The target is a PH domain-containing protein from Halocatena.

Target sequence, possibly a single domain: MLIWSREINADDIDVWIAALRSEDEESWEVELEPIVRTTLLAMAASDATYTGKDLYRVFHSPVRRRQFISDERDESTVSGRSMIELSMVDESTYSRLASRVLSCFRSSTGHTPSSSHRGGRAS

Starting nanobody binder, numbered sequentially along the chain: QVQLVESGGGLVQPGGSLRLSCAASRSISDTYVIGWYRQAPGKERESVASHIGNNLIVYADSVKGRFTISRDNAKNTVYLQMNSLKPEDTAVYYCTTGSESEPRVSWGQGTQVTVSS

Modelled complex:
Amino acid sequence: MLIWSREINADDIDVWIAALRSEDEESWEVELEPIVRTTLLAMAASDATYTGKDLYRVFHSPVRRRQFISDERDESTVSGRSMIELSMVDESTYSRLASRVLSCFRSSTGHTPSSSHRGGRAS
Amino acid sequence: QVQLVESGGGLVQPGGSLRLSCAASRSISDTYVIGWYRQAPGKERESVASHIGNNLIVYADSVKGRFTISRDNAKNTVYLQMNSLKPEDTAVYYCTTGSESEPRVSWGQGTQVTVSS
Repeated sequence: MLIWSREINADDIDVWIAALRSEDEESWEVELEPIVRTTLLAMAASDATYTGKDLYRVFHSPVRRRQFISDERDESTVSGRSMIELSMVDESTYSRLASRVLSCFRSSTGHTPSSSHRGGRAS
Repeated sequence: QVQLVESGGGLVQPGGSLRLSCAASRSISDTYVIGWYRQAPGKERESVASHIGNNLIVYADSVKGRFTISRDNAKNTVYLQMNSLKPEDTAVYYCTTGSESEPRVSWGQGTQVTVSS
């Protein structure tokens, strides 16, 4: 189960990809999987903590995406080097991915990611 | 660790074509990223063309429509077909690969491409 606030780690990557594909399997484009996998690998390998909310933000916002790419770029590692390739992907592709992530969380939780303040919020 | 050997570079006139090859020492079928980078004198290394996860191909804007990356997994070889070459394509071209299970990337030694009239 995908949880908006769940930390992203390497064990979750295939679960995330399967969930995003399942939202509309018939329209799943083959190039979407490597983009999602690249992003999740970098998030999982980072010293920074990333969640499903961050995945949405990176796909939805060009500004946040550019910052993520800059923060996680590392020419010595597979995930860090792949940040360059994420900058070369068309904006329309990211827009479609952001829509899938949002729909995935709406389907799973019944809440929009931006409006949920119900119980379990840590302070 | 995979060993990579680039070949096919050389001197060519503007408008000409070259095909670069990158031979890998073992299977590339499970590689996560495979691509071509280049570095001109005094400049940072830049990505030219990459396969990501077998299904995504990306190109730098400066080479779109002129360069084509391809791979032959049976021969463990990656290619870069370069057409309509320009003097600004002059650089050392490097092949690179990486997999999900190997955190370090592999680089070849590079092959020189010189486009000059």

All structures and binding effects described here come from computational predictions of the complex, with nothing measured.

## Mutant 1: CDR2 and position 100

What happens if we change the binder's serine 50 to asparagine, valine 58 to isoleucine and tyrosine 59 to asparagine in CDR2, and glutamate 100 to leucine in CDR3?

Result: The combination is predicted to be very harmful, so the starting design remains the running best. There, Ser50 hydrogen-bonds to target Glu85, Val58 rests against target Glu85 and Met88, and Glu100 forms a salt bridge with target Arg37. Leucine cannot supply that charge, but the mutant has no reliable placement on the target, and no single substitution can be blamed.

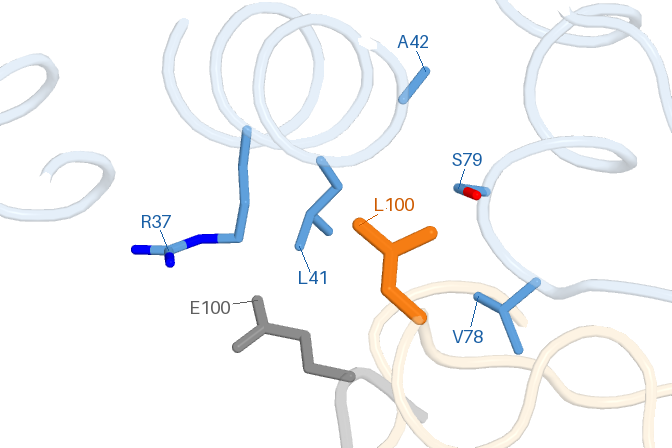
Glutamate 100 to leucine, overlaid on the earlier pose, with the old side chain gray, the new one orange and target residues, including Arg37 and Leu41, blue. These views use one predicted model apiece and draw its polar contacts as dashes; the text follows the consensus of the predictions, so the two can differ.

## Mutant 2: Positions 32 and 104

How does the binder respond to tyrosine 32 to phenylalanine in CDR1, with arginine 104 to glycine in CDR3?

Result: It comes out far behind in the prediction. Tyr32 hydrogen-bonds to target Thr38 and the backbone of target Pro34, while Arg104 only grazes the target. Phenylalanine lacks the hydroxyl and glycine may loosen CDR3, but the modelled complex is too uncertain to show whether either matters.

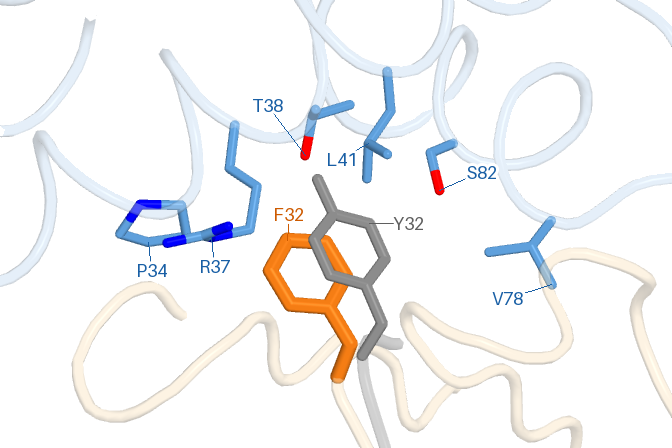
Tyrosine 32 to phenylalanine, overlaid on the earlier pose near target Pro34, Thr38 and Leu41.

## Mutant 3: Positions 33 and 56

What do you expect from valine 33 to isoleucine in CDR1 and leucine 56 to tyrosine in CDR2?

Result: The pair is predicted to boost binding greatly, giving a new running best. Val33 touched target Val78, whereas Ile33 lies against target Arg81, Ser82 and Glu85. Leu56 met target Pro34, whereas Tyr56 reaches target Leu32, Ile35, Val89 and Thr93 and hydrogen-bonds to that threonine. A ring with a polar tip seems well suited to this mostly hydrophobic patch, although either substitution could contribute.

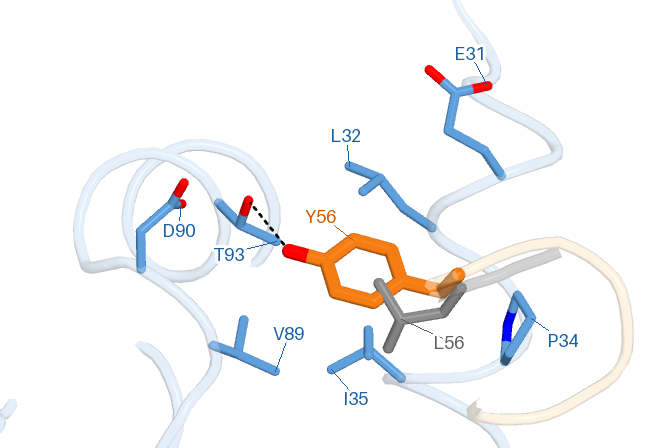
Leucine 56 to tyrosine, with target Leu32, Ile35, Val89 and Thr93.

## Mutant 4: Positions 33 and 56 again

Suppose we now change isoleucine 33 to valine and tyrosine 56 to phenylalanine: which way does the prediction move?

Result: This mutant is much less likely to bind, by the model. The shorter Val33 hardly reaches the target. Phe56 still meets target Ile35 and Val89 but cannot hydrogen-bond to target Thr93. Apparently a bare ring at 56 is not enough to preserve the previous pair's advantage.

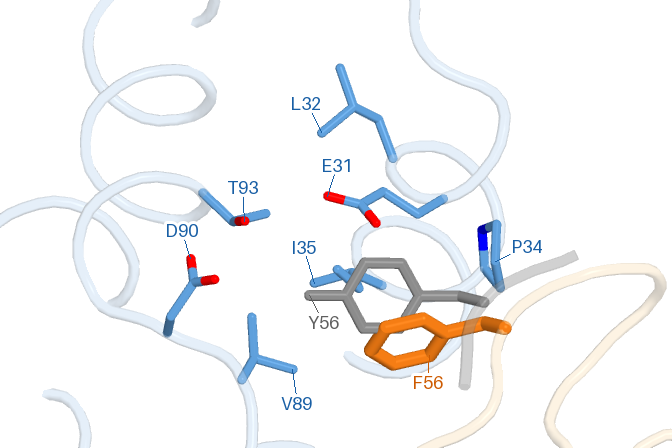
Tyrosine 56 to phenylalanine, with target Ile35, Val89 and Thr93.

## Mutant 5: Positions 55 and 99

What comes of asparagine 55 to threonine in CDR2, together with serine 99 to phenylalanine in CDR3?

Result: The mutant comes out ahead in the prediction and becomes the running best. Asn55 hydrogen-bonded to the backbone of target Val30 and touched target Glu31, while Thr55 makes only glancing contact. Binder position 99 skims target Val78 both before and after. Elsewhere, binder Thr96 gains a hydrogen bond to target Arg81, but the contacts at the substituted sites do not explain the improvement.

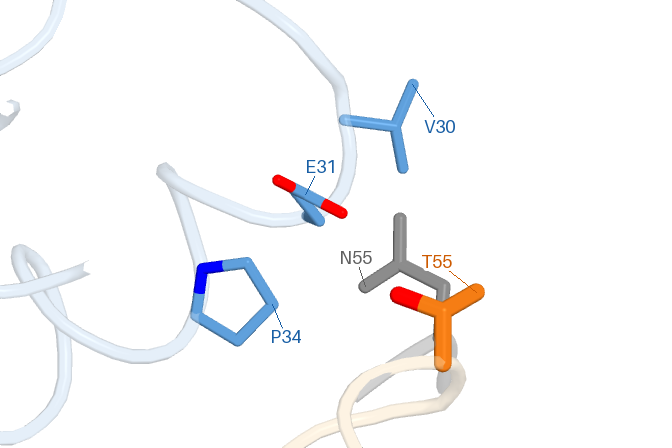
Asparagine 55 to threonine, with target Val30, Glu31 and Pro34.

## Mutant 6: Positions 58 and 105

How does the design fare with valine 58 to isoleucine in CDR2 and valine 105 to tyrosine in CDR3?

Result: Together they are predicted to diminish binding sharply. Both positions keep their packing partners, and Tyr105 even adds a hydrogen bond to target Glu85. However, target Arg81 loses its hydrogen bond with binder Thr96 and now lies near the similarly charged binder Arg45. Disturbing that target arginine's surroundings may cost more than the new bond returns.

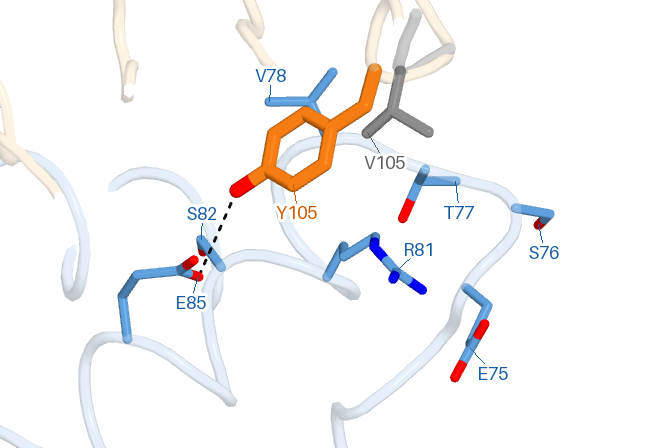
Valine 105 to tyrosine, with target Val78, Arg81 and Glu85.

## Mutant 7: Position 32

What does tyrosine 32 to leucine, in CDR1, do by itself?

Result: The substitution is predicted to be helpful and joins the running best. Leu32 keeps the tyrosine's contacts with target Thr38, Leu41 and Val78 while giving up a hydrogen bond to the Thr38 backbone. Binder Ser47 also loses its bond to target Glu85. The tyrosine hydroxyl is therefore dispensable here. A smaller aliphatic side chain may sit more comfortably on this largely nonpolar surface, though no new contact accounts for the gain.

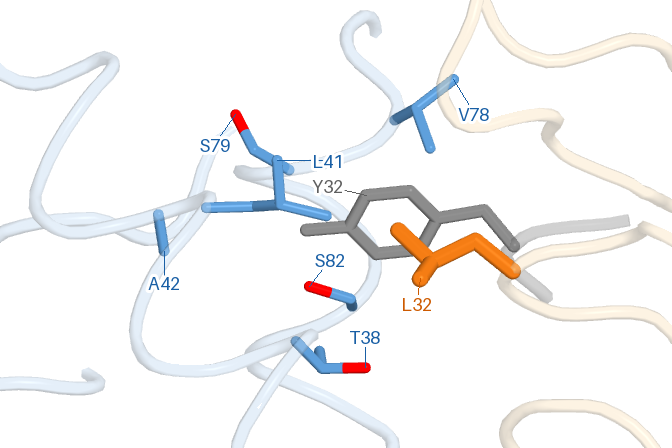
Tyrosine 32 to leucine, with target Thr38, Leu41 and Val78.

## Mutant 8: Positions 32 and 56

Where do leucine 32 to glycine in CDR1 and tyrosine 56 to proline in CDR2 take us?

Result: The prediction puts this mutant far behind, with no dependable binding arrangement. Glycine has no side chain to cover target Thr38, Leu41 and Val78. Proline cannot reproduce the tyrosine's reach or its hydrogen bond to target Thr93. Both substitutions could also alter the shape of their loops.

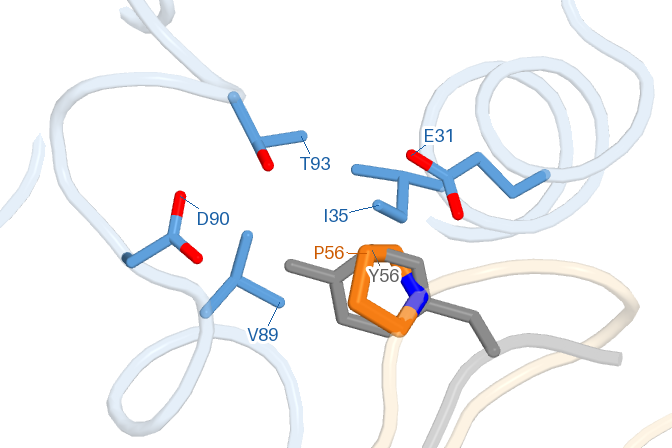
Tyrosine 56 to proline, overlaid on the earlier pose near target Ile35, Val89 and Thr93.

## Mutant 9: Positions across the three loops

What if we combine isoleucine 33 to valine in CDR1, serine 50 to asparagine in CDR2, and glycine 98 to arginine and phenylalanine 99 to asparagine in CDR3?

Result: By the model, binding becomes far less likely, and the complex is poorly defined. In the running best, Ile33 and Ser50 both meet target Glu85, while Gly98 and Phe99 brush target Val78. Shortening Ile33 may weaken packing, and a bulky arginine may crowd CDR3, but these effects cannot be separated.

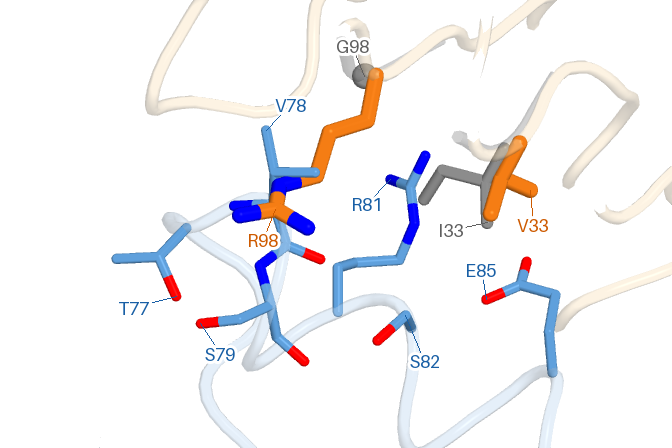
Glycine 98 to arginine and isoleucine 33 to valine, overlaid on the earlier pose near target Val78, Arg81 and Glu85.

## Mutant 10: Positions 52 and 103

What is your guess for isoleucine 52 to threonine in CDR2, with proline 103 to serine in CDR3?

Result: The pair is predicted to be strongly harmful. Ile52 touched target Pro34 and Glu85, and the smaller, more polar threonine retains only Pro34. Nearby, binder Tyr56 and Val58 lose packing against target Thr93 and Val89, respectively. Ser103 preserves the backbone hydrogen bond to target Val78, so looser CDR2 packing is a plausible cause, though losing proline's rigidity could also count.

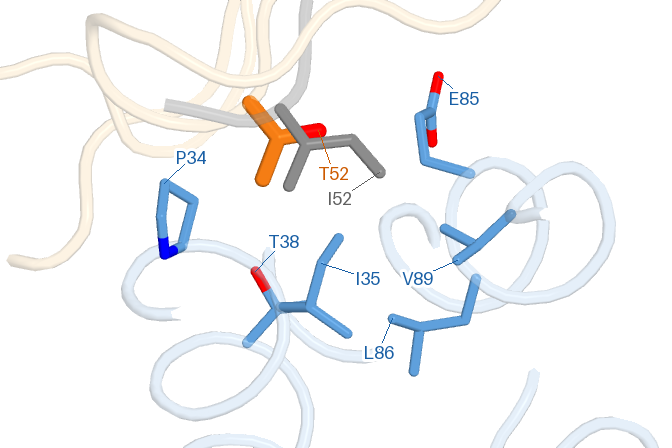
Isoleucine 52 to threonine, with target Pro34, Glu85 and Val89.

## Mutant 11: Positions 34, 52, 59 and 102

How would you judge isoleucine 34 to methionine in CDR1, isoleucine 52 to phenylalanine and tyrosine 59 to leucine in CDR2, and glutamate 102 to aspartate in CDR3?

Result: This set is predicted to boost binding, and all four substitutions enter the running best. Phe52 keeps target Pro34 and Glu85 and adds Ile35, Thr38, Leu86 and Val89, spanning two helical stretches of the target. Binder position 34 has no consistent target contact, and positions 59 and 102 remain marginal. Target Glu85 trades a hydrogen bond with binder Ser50 for one with framework Ser47. The ring's broader packing is the likeliest explanation, although it is not tested alone.

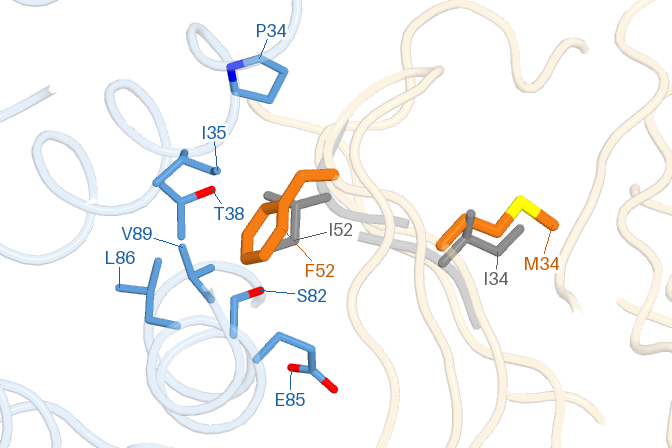
Isoleucine 52 to phenylalanine and isoleucine 34 to methionine, with target Pro34, Ile35, Thr38, Leu86 and Val89.

## Mutant 12: Position 58 and CDR3

What follows from valine 58 to methionine in CDR2, plus glycine 98 to threonine, phenylalanine 99 to arginine and glutamate 100 to tyrosine in CDR3?

Result: The mutant falls far behind in the prediction and finds no convincing position on the target. Val58 fitted against target Glu85, Met88 and Val89, where a longer side chain might not. Tyrosine also cannot replace the salt bridge from Glu100 to target Arg37, and three consecutive substitutions may reshape CDR3.

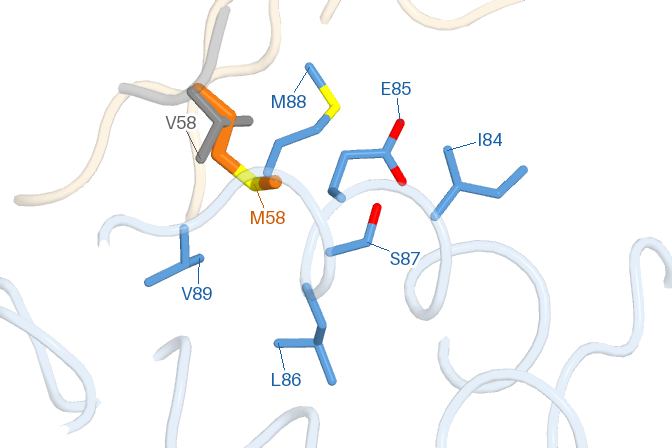
Valine 58 to methionine, overlaid on the earlier pose near target Glu85, Met88 and Val89.

## Mutant 13: Positions 32, 59, 98 and 100

And what about leucine 32 to histidine in CDR1, leucine 59 to phenylalanine in CDR2, and glycine 98 to lysine and glutamate 100 to arginine in CDR3?

Result: These substitutions are predicted to diminish binding severely, leaving no trustworthy structure to inspect. Binder Leu32, which now leans on target Pro34 in the running best, gives way to a more polar residue. Reversing the charge at binder position 100 could turn attraction to target Arg37 into repulsion, even while relieving an unfavorable approach to target Asp14.

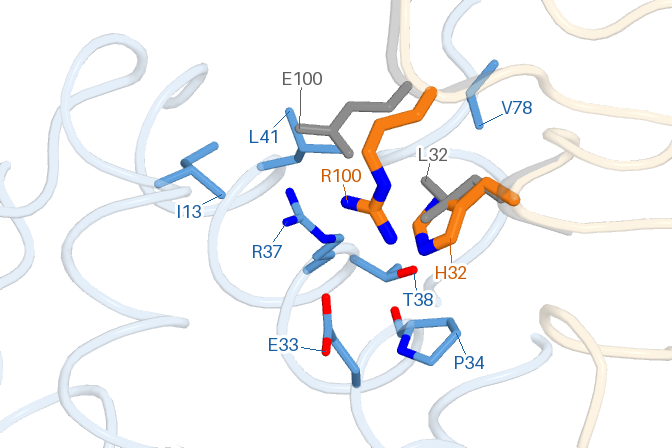
Leucine 32 to histidine and glutamate 100 to arginine, overlaid on the earlier pose near target Pro34, Arg37 and Leu41.

## Mutant 14: Position 56

What is the effect of tyrosine 56 to arginine alone, in CDR2?

Result: This single substitution is predicted to be very harmful, and the model can no longer place the binder with confidence. Tyr56 nestled among target Leu32, Ile35 and Val89 and hydrogen-bonded to target Thr93. Arginine can also donate hydrogen bonds, but its flexible, charged side chain is probably a poor match for such hydrophobic surroundings.

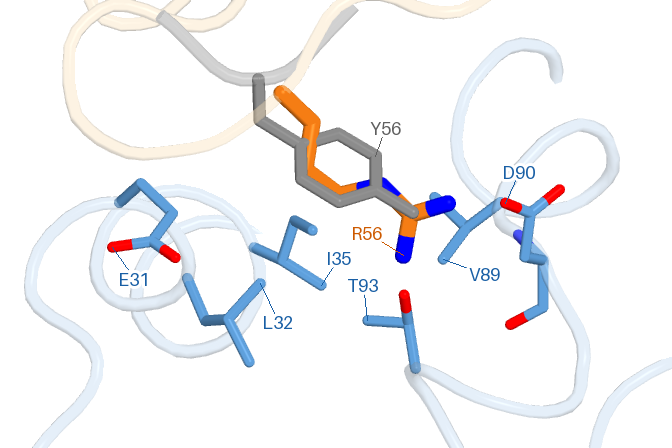
Tyrosine 56 to arginine, overlaid on the earlier pose near target Leu32, Ile35, Val89 and Thr93.

## Mutant 15: Positions 52 and 53

How do two neighboring CDR2 substitutions, phenylalanine 52 to glutamate and glycine 53 to serine, play out?

Result: The model makes this mutant far less likely to bind and settles on no clear arrangement. Glutamate would put a negative charge where Phe52 lay against target Ile35, Leu86 and Val89, beside the already negative target Glu85. That mismatch is a likely cause, though Gly53, which scarcely meets target Pro34, may matter for loop shape.

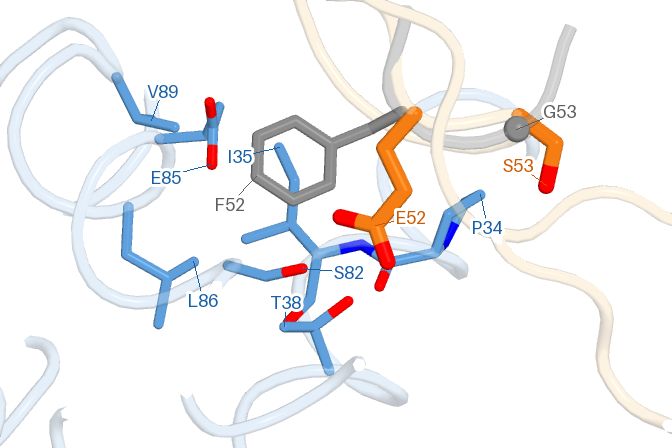
Phenylalanine 52 to glutamate and glycine 53 to serine, overlaid on the earlier pose near target Pro34, Ile35 and Glu85.

## Mutant 16: CDR1 and CDR2

What should we expect from isoleucine 33 to arginine with tyrosine 56 to lysine?

Result: The pair lands far behind in the prediction. Ile33 lay against target Glu85, so one might imagine arginine forming a salt bridge there, but no credible complex emerges to support this. Lysine at 56 removes the ring and brings charge toward target Ile35 and Val89, probably repeating the difficulty of mutant 14.

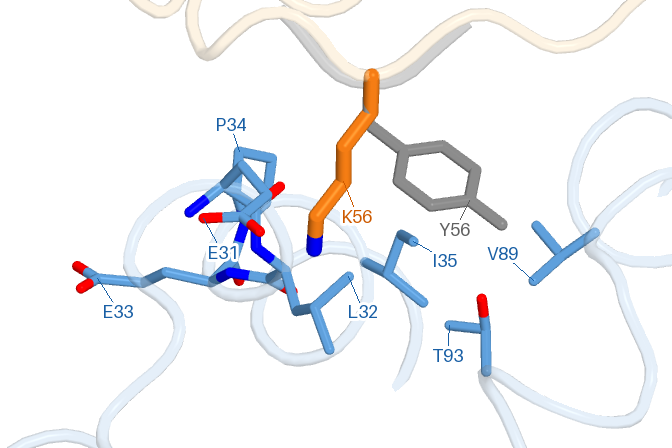
Tyrosine 56 to lysine, overlaid on the earlier pose near target Ile35, Val89 and Thr93.

## Mutant 17: Positions 32, 56, 58 and 100

What do we get from leucine 32 to valine in CDR1, tyrosine 56 to phenylalanine and valine 58 to isoleucine in CDR2, and glutamate 100 to isoleucine in CDR3?

Result: Binding is predicted to diminish greatly. Binder position 32 shifts from target Pro34 to Val78. Phe56 lacks the hydrogen bond to target Thr93, and binder positions 52, 56 and 58 all lose contact with target Val89. Ile100 touches target Arg37 but cannot pair with its charge. Added hydrophobicity seems not to compensate for these specific losses.

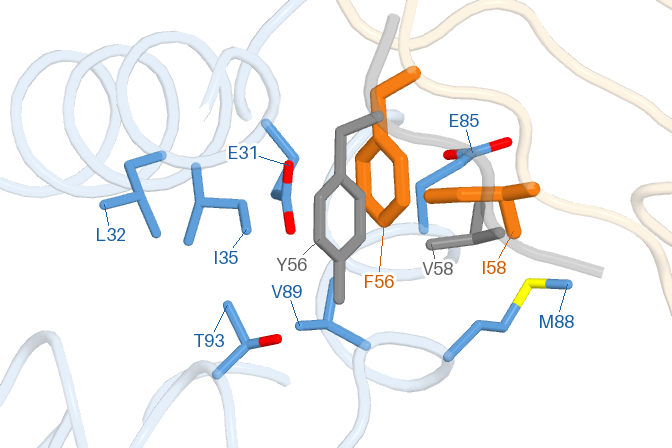
Tyrosine 56 to phenylalanine and valine 58 to isoleucine, with target Ile35, Met88, Val89 and Thr93.

## What does this target want from a binder?

The overall best is mutant 11, which also carries the substitutions of mutants 3, 5 and 7. It comes out far ahead of the starting design in the prediction, with a confidently modelled interface.

Its sequence: QVQLVESGGGLVQPGGSLRLSCAASRSISDTLIMGWYRQAPGKERESVASHFGNTYIVLADSVKGRFTISRDNAKNTVYLQMNSLKPEDTAVYYCTTGFESDPRVSWGQGTQVTVSS

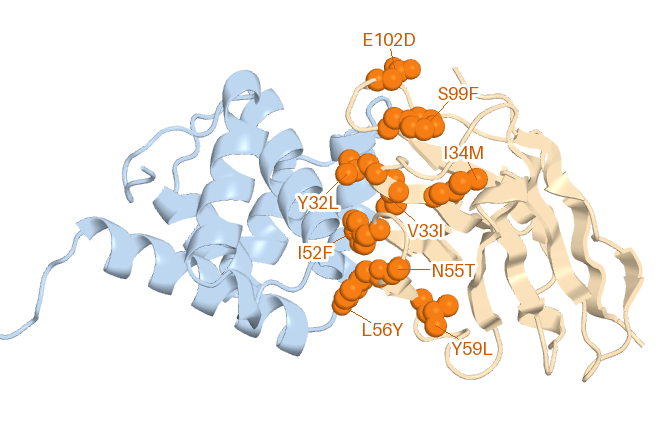
The whole final complex, with the target pale blue, the binder pale orange and side chains that differ from the start as orange spheres.

The predictions favor aromatic CDR2 residues over the hydrophobic patch around target Ile35 and Val89: phenylalanine at 52, and tyrosine at 56 with its hydroxyl reaching target Thr93. Alongside them, they favor aliphatic side chains, as in binder Leu32, Ile33 and Val58.

They also favor keeping partners for the target's charges. Binder Glu100 pairs with target Arg37, binder Tyr37 and Thr96 hydrogen-bond to target Arg81, and binder Tyr37 and Ser47 do the same for target Glu85. In CDR3, Pro103 holds target Val78 through a backbone hydrogen bond, with the compact Val105 packed beside it.

The clearest thing to avoid is positive charge at binder position 56. Mutants that strip the hydroxyl from Tyr56, put a polar or acidic residue at 52, enlarge Val58 or Gly98, or replace Glu100 are also predicted to fare poorly. Those warnings are less certain, because each rests on substitutions made in combination.